# Substitutions in a minibinder against SOSS complex subunit B2

The target was SOSS complex subunit B2: MNGVNDPPLFIKDIKPGLKNLNVVFIVLEIGRVTKTKDGHEVRSCKVADKTGSITISVWDEIGSLIQPGDIIRLTRGYASMWKGCLTLYTGRGGELQKIGEFCMVYSEVPNFSEPNPDYRGQQNKG

The starting minibinder had 66 residues: SRLNKNANGLRMTKYGERIMFRAIIRILREALAAGEGSAEHTRQAIREFEEMLREAEEEIRELEAQ

Structure prediction before any mutation:
């Protein structure tokens, strides 16, 4: 594990593979629920700080307990690529802590979870 | 129980973490098999989530061995 008790990062500085992330963001959008084969609920949520936006994957009850406008501190987060998109997760012992609402400077652009063509697989041709 | 709720915080329990990491690993393995995204990044993600899963499973085994 790298970066124990690191200071909070801006979203622009998050890279795939970083562990134990501390990030403060505002929730902009709660995505549609998707169910896994095991029946777990997953939502891809758009969050932002002043440097840009990123997607966080939230699981089960967490997605129903956060809402747009919440200002959240993520601790012990993990950043990973999923289908070519940079995505945040809670890691071991990770926590989402509401610290405020509505009054935060943010930017939706750049969206750091936009699909990166260099990471996309190619479809086979017939 | 999968989730602990404090006054302002939401944290997965070790049982919740086991469930989540298993599901994430399965989804990543399906993406790898389908050729979606970078294989290198997907394999890296799988390794990291497998390590986190192993740690959660060890904690669960220790708790249940009491």
């Amino acid at each position: 594990m790298n970066g124990v008790n690191d200071p909070p990062l801006f979203i622009k500085d998050i890279k795939p593979g970083l562990k134990n992330l501390n990030v403060v963001f505002i929730v902009l959008e709660i995505g549609r629920v998707t169910k896994t084969k095991d029946g777990h609920e997953v939502r891809s949520c758009k969050v932002a700080d002043k440097t840009g936006s990123i997607t966080i994957s939230v699981w089960d009850e967490i997605g129903s307990l956060i809402q747009p406008g919440d200002i959240i501190r993520l601790t012990r987060g993990y950043a990973s690529m999923w289908k070519g998109c940079l995505t945040l997760y809670t890691g071991r012992g990770g926590e989402l802590q509401k610290i405020g609402e509505f009054c935060m400077v943010y930017s939706e652009v750049p969206n750091f979870s936009e699909p990166n063509p260099d990471y996309r697989g190619q479809q086979n041709k017939g | 129980s999968r989730l602990n709720k404090n006054a302002n915080g939401l944290r997965m329990t070790k049982y919740g973490e086991r469930i989540m990491f298993r599901a994430i690993i399965r989804i990543l393995r399906e993406a790898l098999a389908a050729g979606e995204g970078s294989a290198e990044h997907t394999r890296q993600a799988i390794r990291e989530f497998e390590e986190m899963l192993r740690e959660a499973e060890e904690e669960i085994r220790e708790l249940e061995a009491q």

Every structure was modelled, and every binding outcome was a prediction drawn from that model, with nothing measured.

## Round 1: glutamate in place of Ile27, tryptophan in place of Met52

The binder's Ile27, in its first helix, lay against target Trp82, and Met52, in its second, against target Tyr78, Gly91 and Arg92. Together the substitutions boosted predicted binding, and this variant became the current lead. Both new residues kept the same partners. The broad indole may have covered its patch more fully, but neither substitution was tested alone.

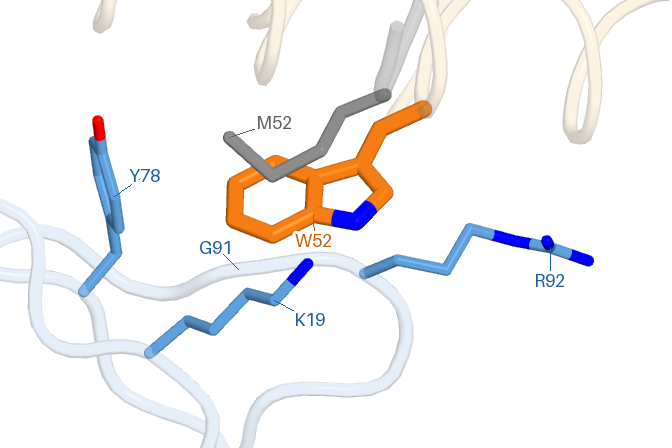
Tryptophan (orange) in place of Met52 (gray), with target Lys19, Tyr78, Gly91 and Arg92 (blue). In every panel, a dashed line is a polar contact in that particular model; only those that persist from model to model count as bonds in the text.

## Round 2: proline in place of Leu3, methionine in place of Glu27

Binder Leu3, in the first strand, touched target Glu61 and Ile62, while Glu27 touched target Trp82. Once altered, the binder was expected to grip about as tightly as the current lead, which was retained. Met27 still met target Trp82, but Pro3 had no lasting contact, and binder Asn8 lost its backbone hydrogen bond to target Lys98. Those lost contacts seemed dispensable.

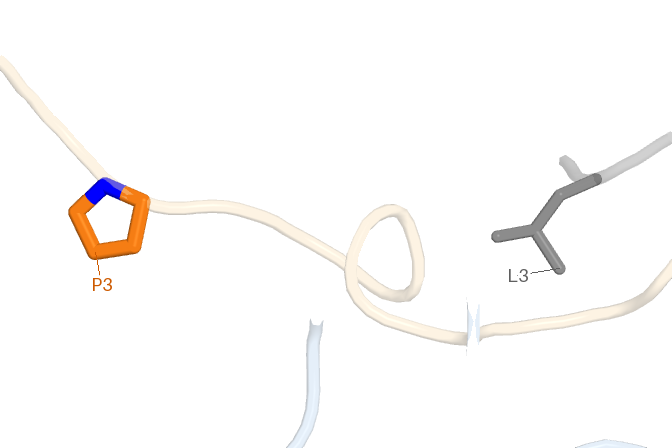
Proline in place of Leu3, with the old binder laid onto the new pose.

## Round 3: valine in place of Asn8, phenylalanine in place of Leu10

The binder's loop residue Asn8 and second-strand Leu10 made backbone hydrogen bonds to target Lys98 and Leu96, respectively, and Leu10 also touched target Ile62 and Leu65. Versus the current lead, the variant was predicted to bind worse and was dropped. These contacts survived, but binder Leu3 left target Ile62, perhaps displaced by the larger Phe10.

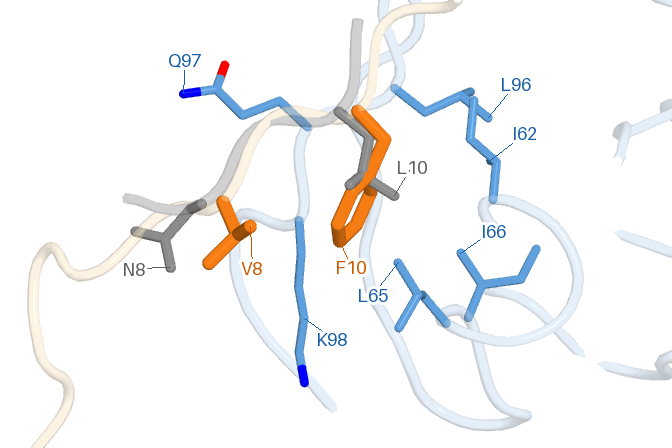
Valine in place of Asn8 and phenylalanine in place of Leu10, near target Ile62, Leu65, Leu96 and Lys98.

## Round 4: arginine in place of Leu3, tyrosine in place of Glu48

Binder Leu3 rested on target Glu61 and Ile62. In the second helix, Glu48 touched target Tyr78 and formed a salt bridge with target Lys19. The variant's predicted affinity decreased, and it was set aside. Arg3 found no stable partner, and Tyr48 kept both neighbours without the bridge. Since losing Leu3's contacts had been tolerated earlier, the missing charge was the likelier cause.

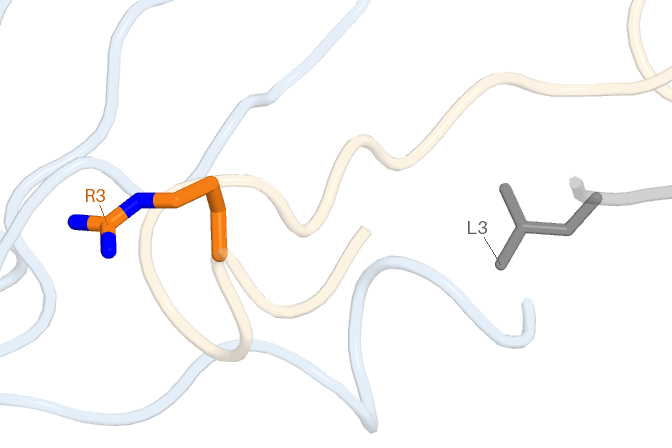
Arginine in place of Leu3, with the old binder laid onto the new pose.

## Round 5: tyrosine in place of Arg11, threonine in place of Arg26

Binder Arg11, in the second strand, touched target Gly93 and paired with target Glu95, while first-helix Arg26 grazed target Lys37. Swapped into the current lead, the substitutions did not alter predicted binding and were not kept. Thr26 brushed target Asp38, and Tyr11 lay against target Glu95 without a salt bridge, suggesting that the bridge mattered little.

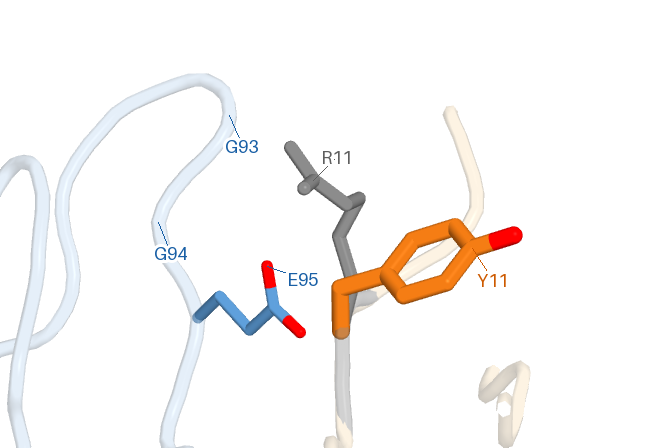
Tyrosine in place of Arg11, beside target Gly93, Gly94 and Glu95.

## Round 6: phenylalanine in place of Leu28

Binder Leu28, in the first helix, leaned on target Trp82. With phenylalanine there, the binder was expected to grip far more tightly, and it became the current lead. Phe28 reached target Tyr89 as well as Trp82, so its flat, nonpolar ring probably filled a space between these aromatic residues that leucine could not span.

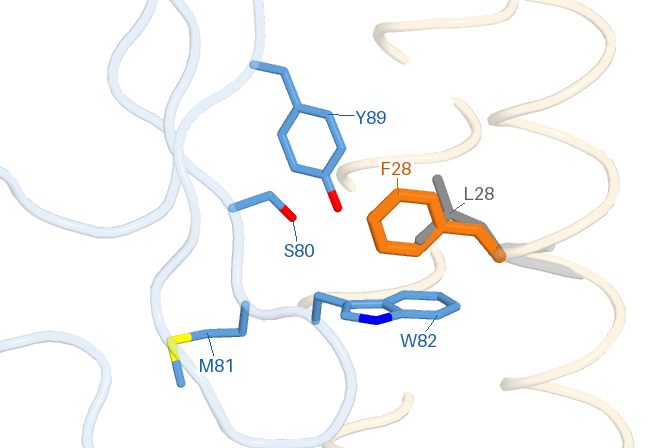
Phenylalanine in place of Leu28, among target Ser80, Met81, Trp82 and Tyr89.

## Round 7: glutamine in place of Glu27

Binder Glu27 lay against target Trp82. The variant was predicted to bind about as well as the current lead, which stood. Gln27 preserved the contact, and binder Arg2 gained a hydrogen bond to target His40. A negative charge at position 27 appeared unnecessary.

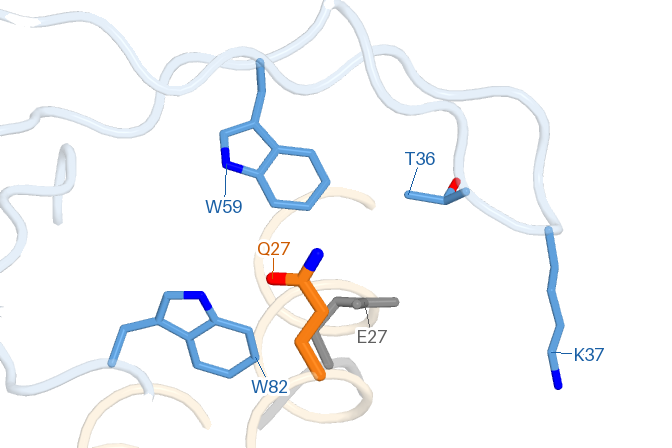
Glutamine in place of Glu27, near target Thr36, Lys37, Trp59 and Trp82.

## Round 8: tryptophan in place of Glu59

Binder Glu59, late in the second helix, formed a salt bridge with target Arg92. Predicted affinity was maintained, leaving the current lead unchanged. The tryptophan made no persistent contact, and binder Glu17 and Phe21 also parted from target Arg92, implying that this exposed network contributed little.

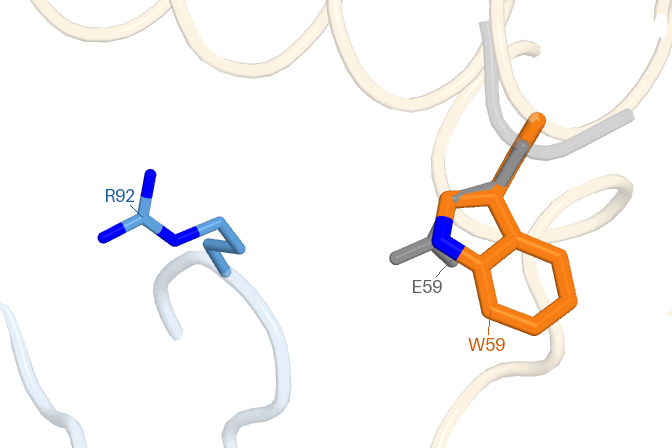
Tryptophan in place of Glu59, with target Arg92.

## Round 9: leucine in place of Arg11, glutamine in place of Glu30

Binder Arg11 and first-helix Glu30 formed salt bridges with target Glu95 and Lys37, respectively. The substitutions left predicted binding essentially unaltered and were not adopted. Leu11 touched target Gly93 and Glu95, while Gln30 only skimmed target Lys37. Both bridges vanished, as did that from binder Glu17 to target Arg92, perhaps at little cost because water competes for exposed charges.

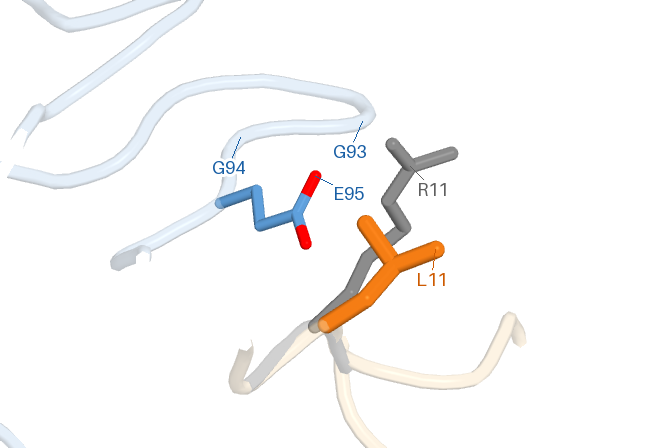
Leucine in place of Arg11, beside target Gly93, Gly94 and Glu95.

## Round 10: phenylalanine in place of Glu27, tyrosine in place of Ala45

Binder Glu27 touched target Trp82, and second-helix Ala45 lightly met target Tyr78 and Ser80. Once substituted, the binder was expected to grip far more loosely and was rejected. It could not be placed reliably on the target, so its contacts were unknown. Tyrosine may have been too large for alanine's space, although Phe27 could not be excluded as a cause.

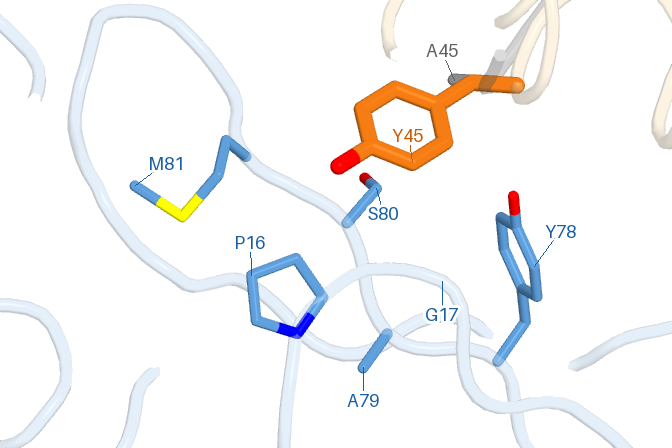
Tyrosine in place of Ala45, with target Pro16, Tyr78, Ser80 and Met81.

## Round 11: phenylalanine in place of Asn8

In the current lead, binder Asn8 only grazed target Glu95, Gln97 and Lys98. The variant was predicted to bind worse and was discarded. Phe8 made a backbone hydrogen bond to target Lys98, so the contacts did not explain the decline.

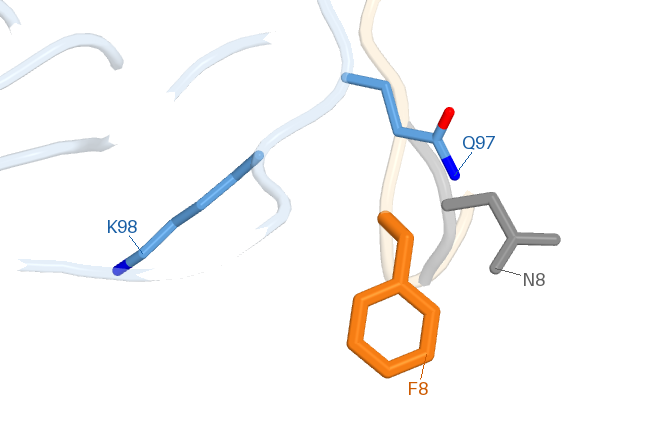
Phenylalanine in place of Asn8, beside target Gln97 and Lys98.

## Round 12: leucine in place of Ile24, aspartate in place of Glu48

Binder Ile24, in the first helix, sat against target Trp59 and Tyr89, while Glu48 met target Tyr78 and paired with target Lys19. Predicted affinity increased, making this variant the current lead. Those contacts remained, and Asp48 added a hydrogen bond to target Tyr78, although binder Phe49 left target Tyr89. The shorter acid may have been better positioned, but leucine's shape could equally have helped.

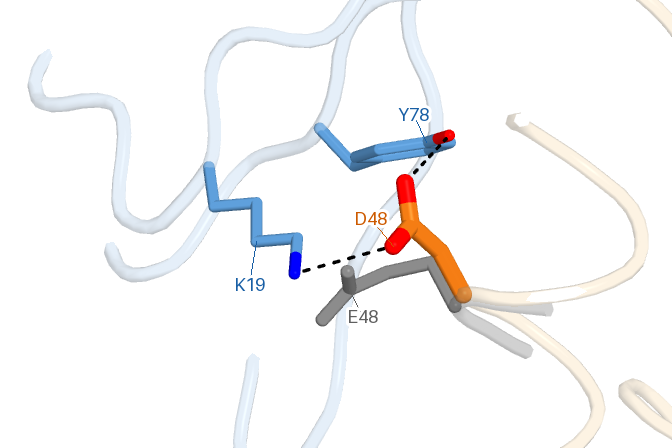
Aspartate in place of Glu48, with target Lys19 and Tyr78.

## Round 13: isoleucine in place of Phe28, tryptophan in place of Glu30

Binder Phe28 spanned target Trp82 and Tyr89, and Glu30 paired with target Lys37. The substitutions severely impaired predicted binding and were not kept. Among other shifts, Ile28 lost target Tyr89, and Trp30 touched target Lys37 without a salt bridge. That bridge had seemed expendable in round 9, which pointed to the missing phenyl ring.

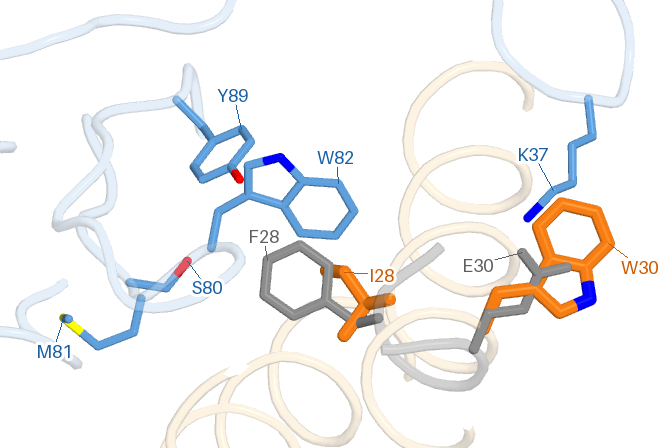
Isoleucine in place of Phe28 and tryptophan in place of Glu30, near target Lys37, Trp82 and Tyr89.

## Round 14: arginine in place of Glu27, lysine in place of Glu59

Binder Glu27 touched target Trp82, and Glu59 paired with target Arg92. With both charges reversed, the binder was expected to grip about as tightly as the current lead, which remained. Arg27 still met target Trp82, probably because that contact depended little on charge. Lys59 had no steady partner, and binder Glu17 and Phe21 again left target Arg92.

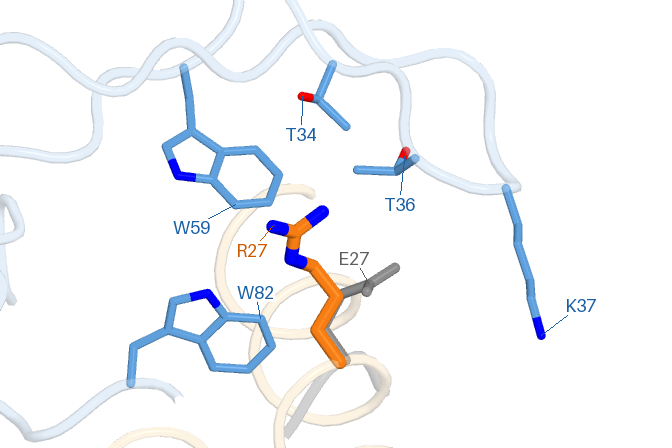
Arginine in place of Glu27, near target Thr36, Lys37, Trp59 and Trp82.

## Round 15: serine in place of Asn8, tryptophan in place of Met20

Binder Asn8 shared a backbone hydrogen bond with target Lys98, and first-helix Met20 touched target Trp59. The variant was predicted to bind about equally well and was not adopted. Ser8 kept the bond, while Trp20 contacted target Val42, Ser57, Val58, Trp59 and Tyr89 and hydrogen-bonded to target Thr90. Binder Ala23 and Leu24 lost target Trp59, possibly cancelling those gains.

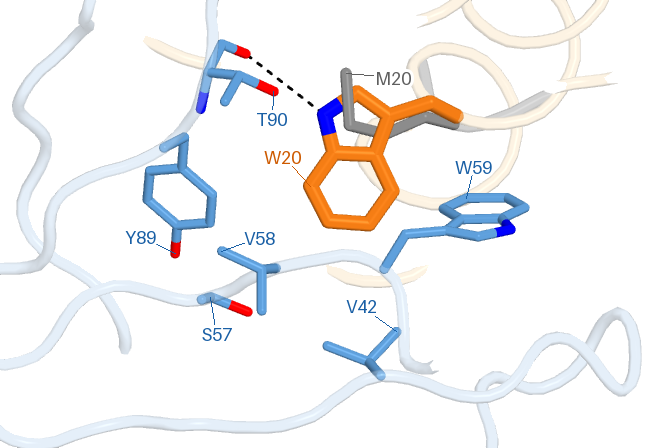
Tryptophan in place of Met20, among target Val42, Trp59, Tyr89 and Thr90.

## Round 16: leucine in place of Arg2

The binder's loop residue Arg2 hydrogen-bonded to target His40. Predicted affinity was maintained, and the current lead stood. Leu2 merely brushed target His40 and Asp60, suggesting that the bond was worth little.

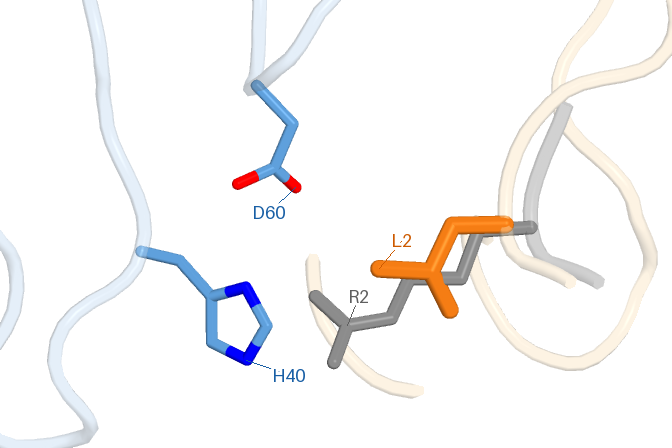
Leucine in place of Arg2, with target His40 and Asp60.

## Round 17: arginine in place of Asn6, isoleucine in place of Phe28

The binder's loop residue Asn6 had no lasting contact, whereas Phe28 touched target Trp82 and Tyr89. The substitutions greatly impaired predicted binding and were rejected. Arg6 remained unengaged, Ile28 again missed target Tyr89, and binder Ala31 left target Trp82. As in round 13, losing the ring was the likeliest cause.

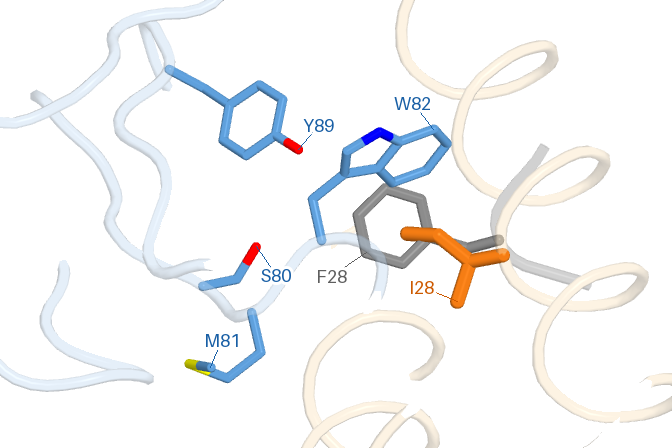
Isoleucine in place of Phe28, among target Ser80, Met81, Trp82 and Tyr89.

## Round 18: serine in place of His41

Binder His41, in the second helix, touched target Pro16, Met81 and Tyr119. With serine there, the binder was expected to grip about as tightly as the current lead, which was retained. Ser41 lost only target Pro16, so a large side chain seemed unnecessary.

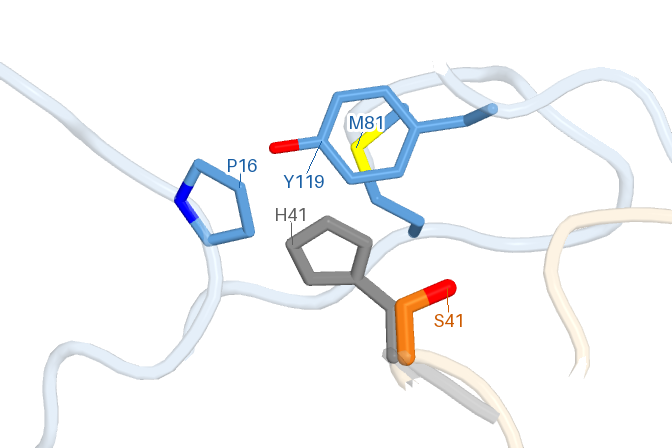
Serine in place of His41, with target Pro16, Met81 and Tyr119.

## Round 19: serine in place of both Glu17 and Asp48

Binder Glu17, in the first helix, paired with target Arg92 and hydrogen-bonded to the backbone of target Gly93. Binder Asp48 engaged target Lys19 and Tyr78. Versus the current lead, the variant was predicted to bind worse and was dropped. Ser17 had no stable contact, and Ser48 hydrogen-bonded to both partners but lost the salt bridge. That echoed round 4, although losing Glu17 may also have mattered.

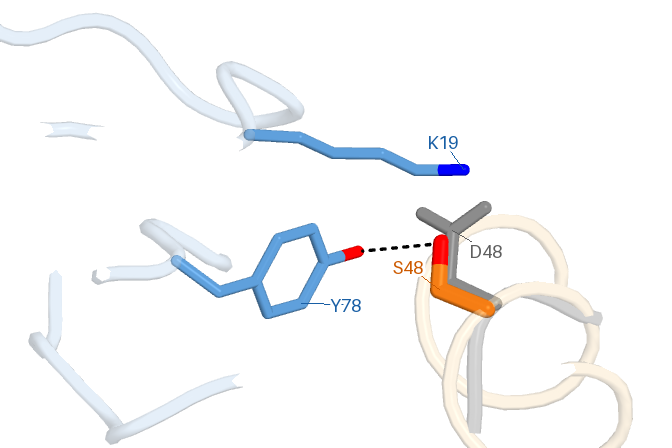
Serine in place of Asp48, with target Lys19 and Tyr78.

## The final design and what the predictions favored

The best design was the lead from round 12: SRLNKNANGLRMTKYGERIMFRALIREFREALAAGEGSAEHTRQAIRDFEEWLREAEEEIRELEAQ

It carried Leu24, Glu27, Phe28, Asp48 and Trp52, had a confidently modelled interface, and was predicted to bind far better than the start.

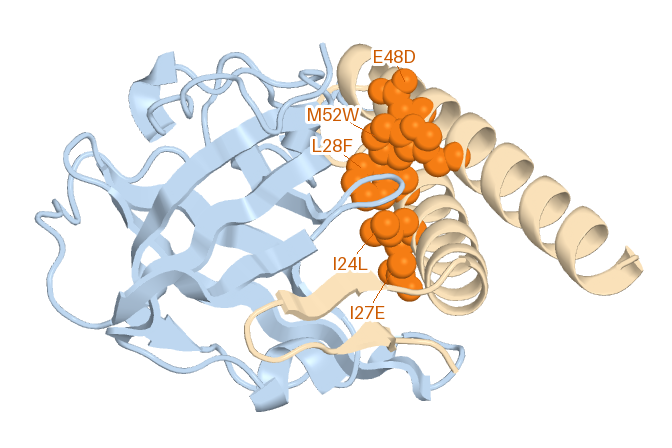
The final complex, with the target pale blue, the binder pale orange and the substituted side chains as orange spheres.

Above all, the predictions favored phenylalanine at binder position 28, spanning target Trp82 and Tyr89. On the weaker evidence of paired substitutions, they also favored an acid, preferably aspartate, at 48 beside target Lys19 and Tyr78, tryptophan at 52 over target Tyr78, Gly91 and Arg92, and leucine at 24 against target Trp59 and Tyr89.

Binder positions 2, 11, 20, 27, 41 and 59 tolerated change, and several exposed salt bridges appeared optional. The predictions argued against an aliphatic residue at 28, phenylalanine at 8 and, less certainly, a neutral residue at 48 or an aromatic ring at 10 or 45.